The target is a DUF3168 domain-containing protein from an unclassified Rhodococcus.

Target sequence, possibly a single domain: MTFPDVLALLCESMTAELGVRTVTDLPPDFTPPIIQVVTIDDIPRDKPFNGRHLRTTVSVDVLYFGLKSGPDPLADLRALAERGSDWLNNWRADGIVVDERTRPVRRPDYNPKVLRYGGVVDFLCKPL

Starting antibody Fv, numbered sequentially along each chain: VH: QVQLKQSDAELVKPGASVKISCKASGYTFTDAVYHWVKQKPEQGLDWIGYIDPDGGDIKYNEKFKDKVTLTADKSSSTASMHLNSLTSEDSAVYFCKRVYLQEQYWGQGTTLTVSS VL: DILMTQSHKFMSTSVGDRVSITCKASQDVHNNLAWYQQKPGRSPKVLIYSASTRDTGVPDRFTGSGSGTDFTLTISNVQSEDLTDYFCQQLYRSPFTFGVGTKLELK

Modelled complex:
Amino acid sequence: MTFPDVLALLCESMTAELGVRTVTDLPPDFTPPIIQVVTIDDIPRDKPFNGRHLRTTVSVDVLYFGLKSGPDPLADLRALAERGSDWLNNWRADGIVVDERTRPVRRPDYNPKVLRYGGVVDFLCKPL
Amino acid sequence: QVQLKQSDAELVKPGASVKISCKASGYTFTDAVYHWVKQKPEQGLDWIGYIDPDGGDIKYNEKFKDKVTLTADKSSSTASMHLNSLTSEDSAVYFCKRVYLQEQYWGQGTTLTVSS
Amino acid sequence: DILMTQSHKFMSTSVGDRVSITCKASQDVHNNLAWYQQKPGRSPKVLIYSASTRDTGVPDRFTGSGSGTDFTLTISNVQSEDLTDYFCQQLYRSPFTFGVGTKLELK
Repeated sequence: MTFPDVLALLCESMTAELGVRTVTDLPPDFTPPIIQVVTIDDIPRDKPFNGRHLRTTVSVDVLYFGLKSGPDPLADLRALAERGSDWLNNWRADGIVVDERTRPVRRPDYNPKVLRYGGVVDFLCKPL
Repeated sequence: QVQLKQSDAELVKPGASVKISCKASGYTFTDAVYHWVKQKPEQGLDWIGYIDPDGGDIKYNEKFKDKVTLTADKSSSTASMHLNSLTSEDSAVYFCKRVYLQEQYWGQGTTLTVSS
Repeated sequence: DILMTQSHKFMSTSVGDRVSITCKASQDVHNNLAWYQQKPGRSPKVLIYSASTRDTGVPDRFTGSGSGTDFTLTISNVQSEDLTDYFCQQLYRSPFTFGVGTKLELK
């Protein structure tokens, strides 16, 4: 029995179903829109049984990147982030319970060419 | 206003290769993910794969991995599917589909006929 | 691969009736299911995604229900333009497989 690979499942499912490229590592020449999923923490929630944990919370920072172009680029980014949040709250997968910790809000980015929103999602995981 | 236009029907001989194209208009090509679907004349649908046009992230149905190559050309807003080593089993209608924020737009389909 | 089964290839109905088309997954796909309508010679059109969410512009007479392995598309007050083909597709795990379709015919 192994814990589900939350980031791999998330990247595949969001890309295919939401229709926005979702990655763990931003490519150097990416073009928004893109979603980045970054593990913040992976915290055991139980005492080990037979040397293994049976419950963990994987906390993921979900980062939405938007273009600085078009008539209202911040509105477009908010829409992307809201649709991404809605999708995540309705997403179901084996051994994973989704619990949105924070709604997406504007996040400063060191790269002045991108607009970014971010929200934290907890994935309560059990072995399959 | 939002359109996906696929290339014209193809009649080809076994062993040849073919390229089926899907040109997007009325929206930004790189915003979305493009799926390809095969439909046999007796109505079965097979998911072939998808491509993200920015960076070329591609997922294939293992069934088609050796048959199909997906590409995207940002400058022409065109997603393409290359089929190689054609046989009569490849005769079908092929669709492209654009997905963005769960909204779907389908191309009109391209009929491929492989005849010896 | 997850097998999607639509048990009835053909179903007969009359205009104004209520009809339910079923789709069964070979394993739990949770709510990751879409329903499509396809008219002869045309491309598929999505009706329902996430098992029960209607796509923009889809009439209220189309209702998706179910989760896990058993899914239903219900058409209330069937119209003549509804007498066509319907497919389900799971979007849980690649390959994202389709059902073989159900053709809705005039009784």

All structures and binding effects here are computed predictions, not measurements.

## Candidate 1

Problem: Does editing light-chain aspartate 28 to valine and tyrosine 49 to lysine gain or lose affinity?

Solution: Neither; predicted affinity is about unchanged, and the starting design remains the running best. Val28, in CDR-L1, removes a negative charge near target Asp94, but framework Lys49 puts a positive one near target Arg83. One repulsion may simply replace another. Heavy-chain Gln102 also gains a hydrogen bond to target Glu17, with no evident net benefit.

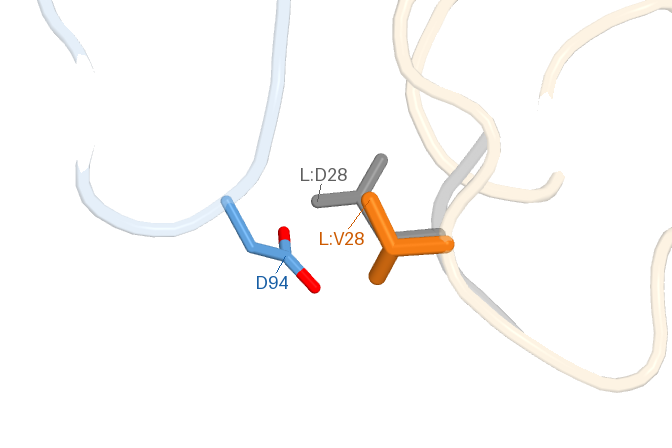
Light-chain aspartate 28 to valine near target Asp94, with the old side chain gray, the new one orange and target residues blue. Dashes in these pictures mark polar contacts in a single prediction; the discussion ignores those that don't recur across predictions.

## Candidate 2

Problem: Is binding preserved, improved or reduced by editing heavy-chain tyrosine 100 to valine and light-chain tyrosine 92 to asparagine?

Solution: Predicted binding is greatly reduced. In the running best, Tyr100 in CDR-H3 rests against target Val20, while Tyr92 in CDR-L3 covers target Ala93 and hydrogen-bonds to the Asp94 backbone. Smaller side chains may leave gaps, but no reliable bound structure emerges to check this.

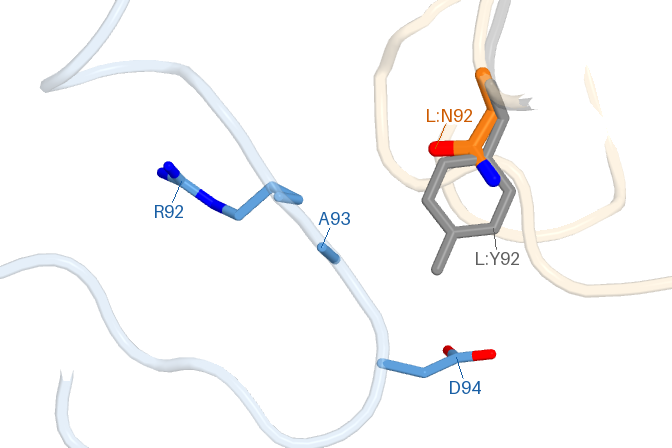
Light-chain tyrosine 92 to asparagine, overlaid on the earlier design's pose, beside target Arg92, Ala93 and Asp94.

## Candidate 3

Problem: Would editing heavy-chain valine 33 to serine, heavy-chain aspartate 57 to tryptophan and light-chain asparagine 32 to histidine compromise the binder's hold?

Solution: Yes, severely by prediction, leaving its placement uncertain. Val33 ordinarily nestles against target Thr15, Gly19 and Val20, Asp57 forms a salt bridge with target Arg21, and Asn32 hydrogen-bonds to the target Arg92 backbone. Losing nonpolar surface, charge pairing or hydrogen-bond geometry could each be responsible.

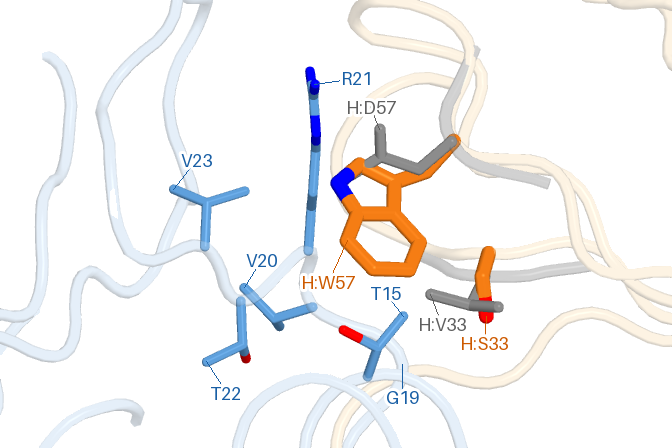
Heavy-chain valine 33 to serine and aspartate 57 to tryptophan, with target Thr15, Gly19, Val20 and Arg21.

## Candidate 4

Problem: Does the binder gain or lose affinity with heavy-chain valine 99 to isoleucine?

Solution: It loses a great deal of predicted affinity. Val99 in CDR-H3 lies against target Gly19, whose lack of a side chain allows a close approach. Isoleucine adds just one carbon, and with no dependable model of this complex, the contacts do not explain so large a drop.

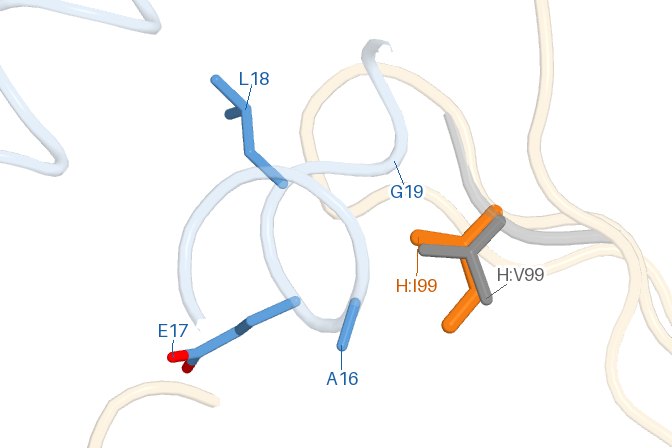
Heavy-chain valine 99 to isoleucine beside target Ala16 through Gly19.

## Candidate 5

Problem: What happens to binding after editing heavy-chain glycine 55 to tryptophan and glutamine 102 to serine?

Solution: Modelled binding falls sharply, and no clear binding position emerges. Gln102 normally leans on target Leu18 and Trp87 and shares a backbone hydrogen bond with Leu18. Serine may be too short to fill that space. Gly55 only grazes target Arg21, but tryptophan could strain CDR-H2.

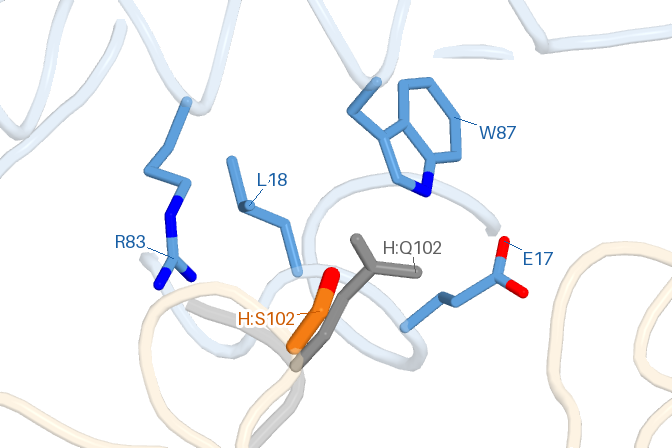
Heavy-chain glutamine 102 to serine near target Leu18 and Trp87.

## Candidate 6

Problem: Would editing heavy-chain aspartate 54 to asparagine, leucine 101 to proline and glutamine 102 to histidine loosen the hold?

Solution: Yes, the predicted hold is far weaker, with no trustworthy bound arrangement. In the running best, Asp54 hydrogen-bonds to target Arg21 and Thr31. Leu101 lies against target Leu80 and Arg83 and, like Gln102, bonds backbone to backbone with target Leu18. Proline lacks an amide hydrogen and could disturb this pairing, though the other edits may also contribute.

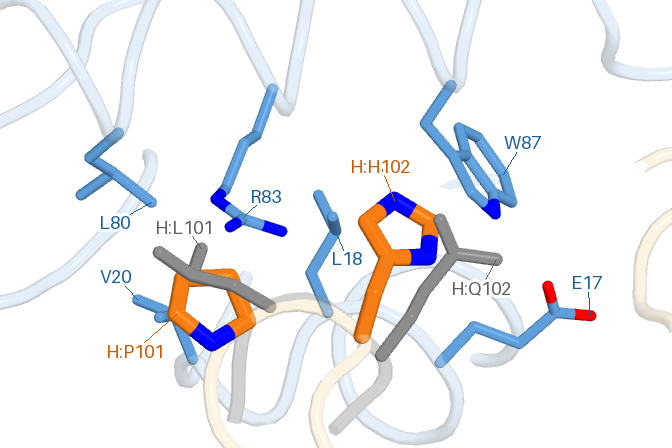
Heavy-chain leucine 101 to proline and glutamine 102 to histidine, with target Leu18, Leu80, Arg83 and Trp87.

## Candidate 7

Problem: Is affinity gained or lost with heavy-chain lysine 59 to tyrosine?

Solution: Much of the predicted affinity is lost. Lys59 in CDR-H2 forms a salt bridge with Glu12 on a target helix, which neutral tyrosine cannot reproduce. The new complex is too uncertain to inspect, but this lone edit suggests that the charge pair matters.

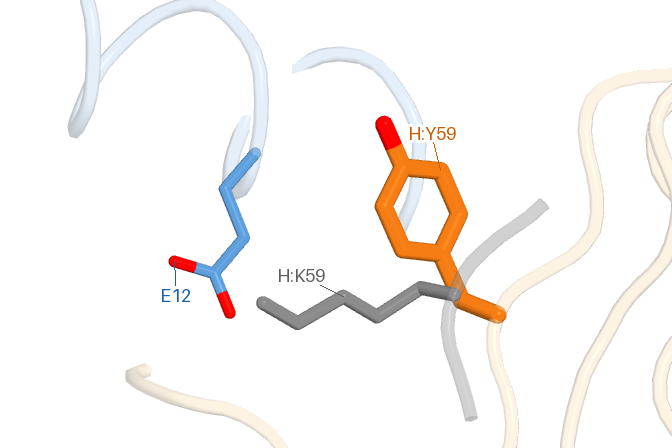
Heavy-chain lysine 59 to tyrosine opposite target Glu12.

## Candidate 8

Problem: Is binding preserved, improved or reduced following heavy-chain phenylalanine 29 to threonine together with valine 99 to isoleucine?

Solution: Predicted binding improves, making this the running best. Ile99 meets target Gly19 as valine did, and neither residue at position 29 in CDR-H1 touches the target consistently. Heavy-chain Asp54 even loses contacts with target Arg21 and Thr31, so the contacts do not explain the gain. Since Ile99 alone fares badly, Thr29 may help accommodate it, perhaps by changing how the loops settle.

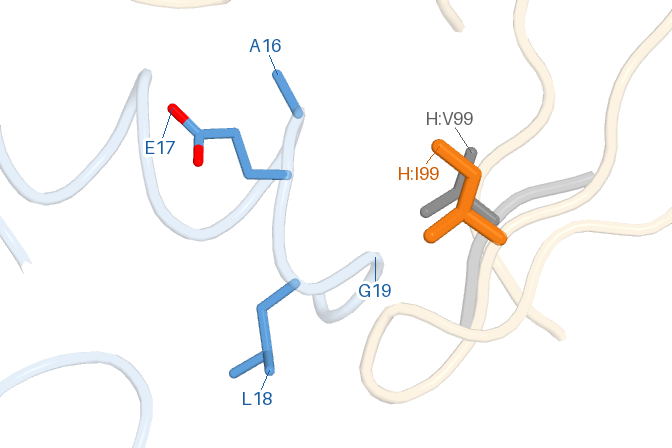
Heavy-chain valine 99 to isoleucine next to target Leu18 and Gly19.

## Candidate 9

Problem: Would editing heavy-chain isoleucine 99 to threonine, heavy-chain tyrosine 100 to threonine and light-chain histidine 30 to proline compromise the hold?

Solution: Yes, badly by prediction, and the binder finds no convincing position. Threonines offer less nonpolar surface where Ile99 meets target Gly19 and Tyr100 meets target Val20 and Pro33. His30 in CDR-L1 spans target Arg92 to Asp94, making hydrogen bonds to Asp94 that proline's side chain cannot. These effects cannot be separated.

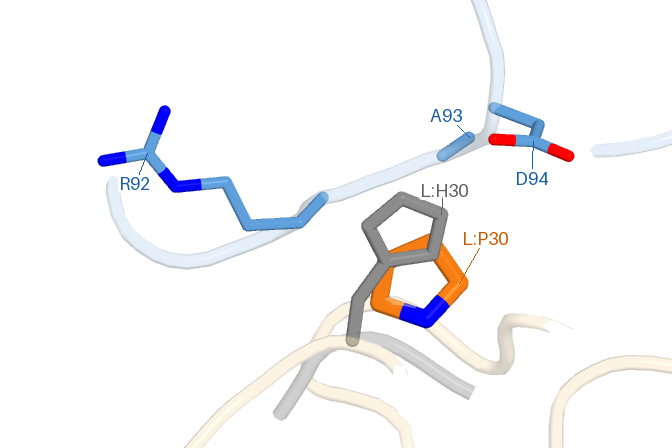
Light-chain histidine 30 to proline beside target Arg92, Ala93 and Asp94.

## Candidate 10

Problem: Does editing heavy-chain tyrosine 50 to valine and light-chain tyrosine 92 to phenylalanine raise or lower affinity?

Solution: Predicted affinity drops steeply, leaving the bound structure in doubt. Tyr50 in CDR-H2 covers target Thr15 and Ala16, which valine may not reach. Phenylalanine keeps the ring of Tyr92 but lacks its hydroxyl for hydrogen bonding to target Asp94. Either loss could matter.

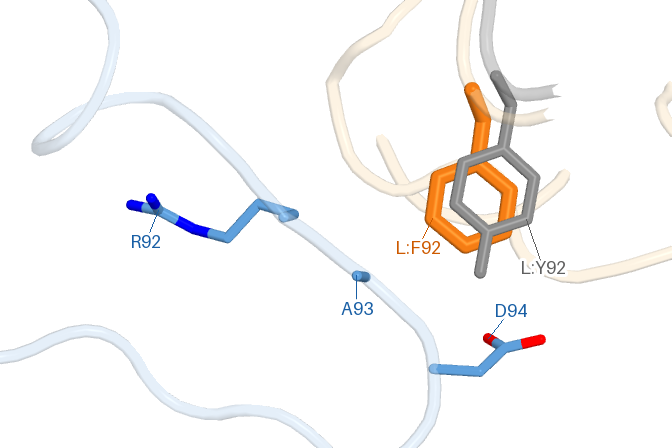
Light-chain tyrosine 92 to phenylalanine near target Ala93 and Asp94.

## Candidate 11

Problem: How does binding respond to heavy-chain aspartate 31 to asparagine?

Solution: Computed binding improves, and this becomes the running best. Asp31 in CDR-H1 only brushes target Pro33. Asn31 settles against Pro32 and Pro33 and hydrogen-bonds to the backbone of Thr31 and Pro32 in that target loop. The likely reason is that asparagine's amide can donate hydrogen bonds to carbonyl oxygens, whereas charged aspartate cannot.

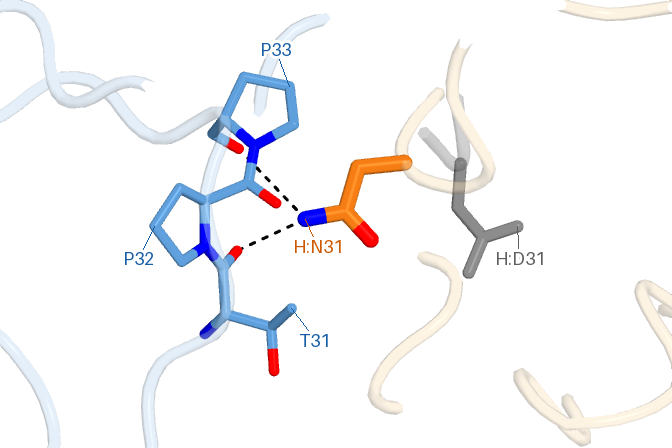
Heavy-chain aspartate 31 to asparagine beside target Thr31, Pro32 and Pro33.

## Candidate 12

Problem: Would editing heavy-chain aspartate 54 to glutamate and lysine 59 to glutamate weaken the hold?

Solution: Yes, the modelled hold weakens greatly. Glu54 reaches target Thr31, which Asp54 now scarcely touches, but Glu59 replaces the salt bridge to target Glu12 with opposing negative charges. Light-chain Ser94 also loses its hydrogen bond to Glu12, and heavy-chain Val33 its contact with target Val20. Charge reversal is the likelier cause, in keeping with the Tyr59 result.

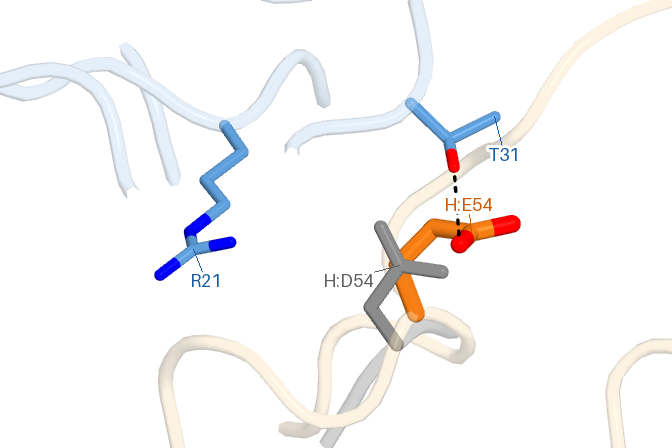
Heavy-chain aspartate 54 to glutamate near target Arg21 and Thr31.

## Candidate 13

Problem: Does light-chain histidine 30 to arginine gain or lose affinity?

Solution: It loses predicted affinity. Arg30 still touches target Arg92 and Ala93, but gives up histidine's hydrogen bonds to Asp94 and forms no salt bridge. Nearby, light-chain Asn32 trades target Arg92 for Glu17, and light-chain Tyr92 leaves Ala93. Heavy-chain Gln102 also leaves target Trp87. New hydrogen bonds to target Ser13 and Arg21 apparently do not compensate, suggesting that histidine's compact shape fits better.

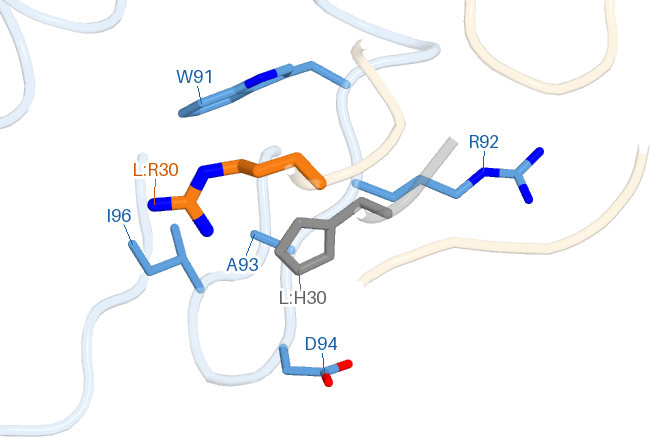
Light-chain histidine 30 to arginine beside target Arg92, Ala93 and Asp94.

## Candidate 14

Problem: Is binding preserved, improved or reduced by editing heavy-chain proline 53 to serine, light-chain tyrosine 92 to lysine and light-chain serine 94 to alanine?

Solution: Predicted binding improves, giving a new running best. Lys92 exchanges tyrosine's contacts with target Ala93 and the Asp94 backbone for a salt bridge to Asp94. Ala94 gives up serine's hydrogen bond to target Glu12, heavy-chain Val33 loses target Val20, and position 53 makes no lasting target contact before or after. The salt bridge plausibly drives the gain, though no candidate tests it alone.

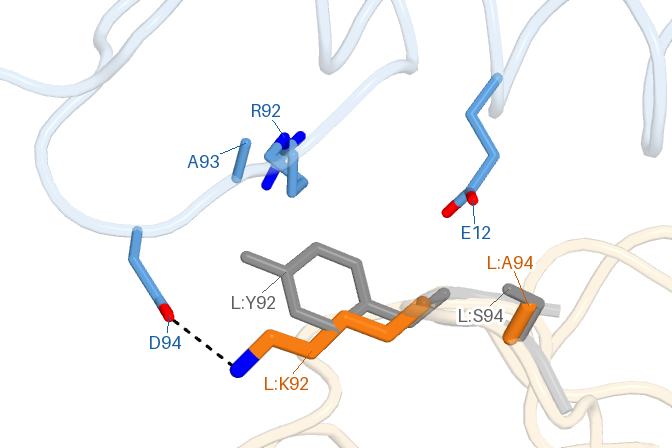
Light-chain tyrosine 92 to lysine and serine 94 to alanine, with target Glu12, Ala93 and Asp94.

## The overall best

Candidate 14 is the overall best, with a confidently modelled interface and far better predicted binding than the start. It carries heavy-chain Thr29, Asn31, Ser53 and Ile99, and light-chain Lys92 and Ala94.

Final sequence: VH: QVQLKQSDAELVKPGASVKISCKASGYTTTNAVYHWVKQKPEQGLDWIGYIDSDGGDIKYNEKFKDKVTLTADKSSSTASMHLNSLTSEDSAVYFCKRIYLQEQYWGQGTTLTVSS VL: DILMTQSHKFMSTSVGDRVSITCKASQDVHNNLAWYQQKPGRSPKVLIYSASTRDTGVPDRFTGSGSGTDFTLTISNVQSEDLTDYFCQQLKRAPFTFGVGTKLELK

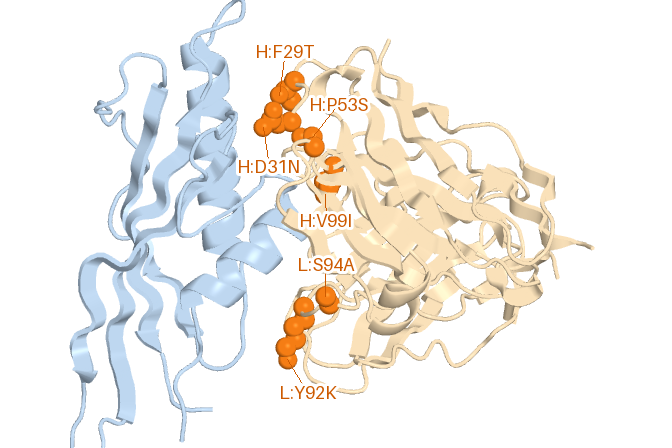
The final complex, with the target pale blue, the binder pale orange and side chains that differ from the start as orange spheres.

## What this target wants

The predictions favor lysines facing two target acids: heavy-chain Lys59 at Glu12 and, less certainly, light-chain Lys92 at Asp94. They also favor compact hydrogen-bond donors along the target's loops, with heavy-chain Asn31 at Thr31 to Pro33 and light-chain His30 at Asp94. Heavy-chain Asp52, never edited, pairs with target Arg21.

At the center, the favored designs keep nonpolar or aromatic heavy-chain Val33, Tyr50, Ile99 and Tyr100 over target Thr15, Ala16, Gly19 and Val20. Heavy-chain Leu101 and Gln102 pair with the target Leu18 backbone and cover Leu80, Arg83 and Trp87. Most evidence for these positions comes from combined edits.

The predictions disfavor removing or reversing the charge at heavy-chain 59, arginine at light-chain 30, and combinations that shrink the central side chains or put proline into contacting positions. Heavy-chain Ile99 is favored only alongside Thr29, so a residue with no steady target contact can still decide how an interface edit fares.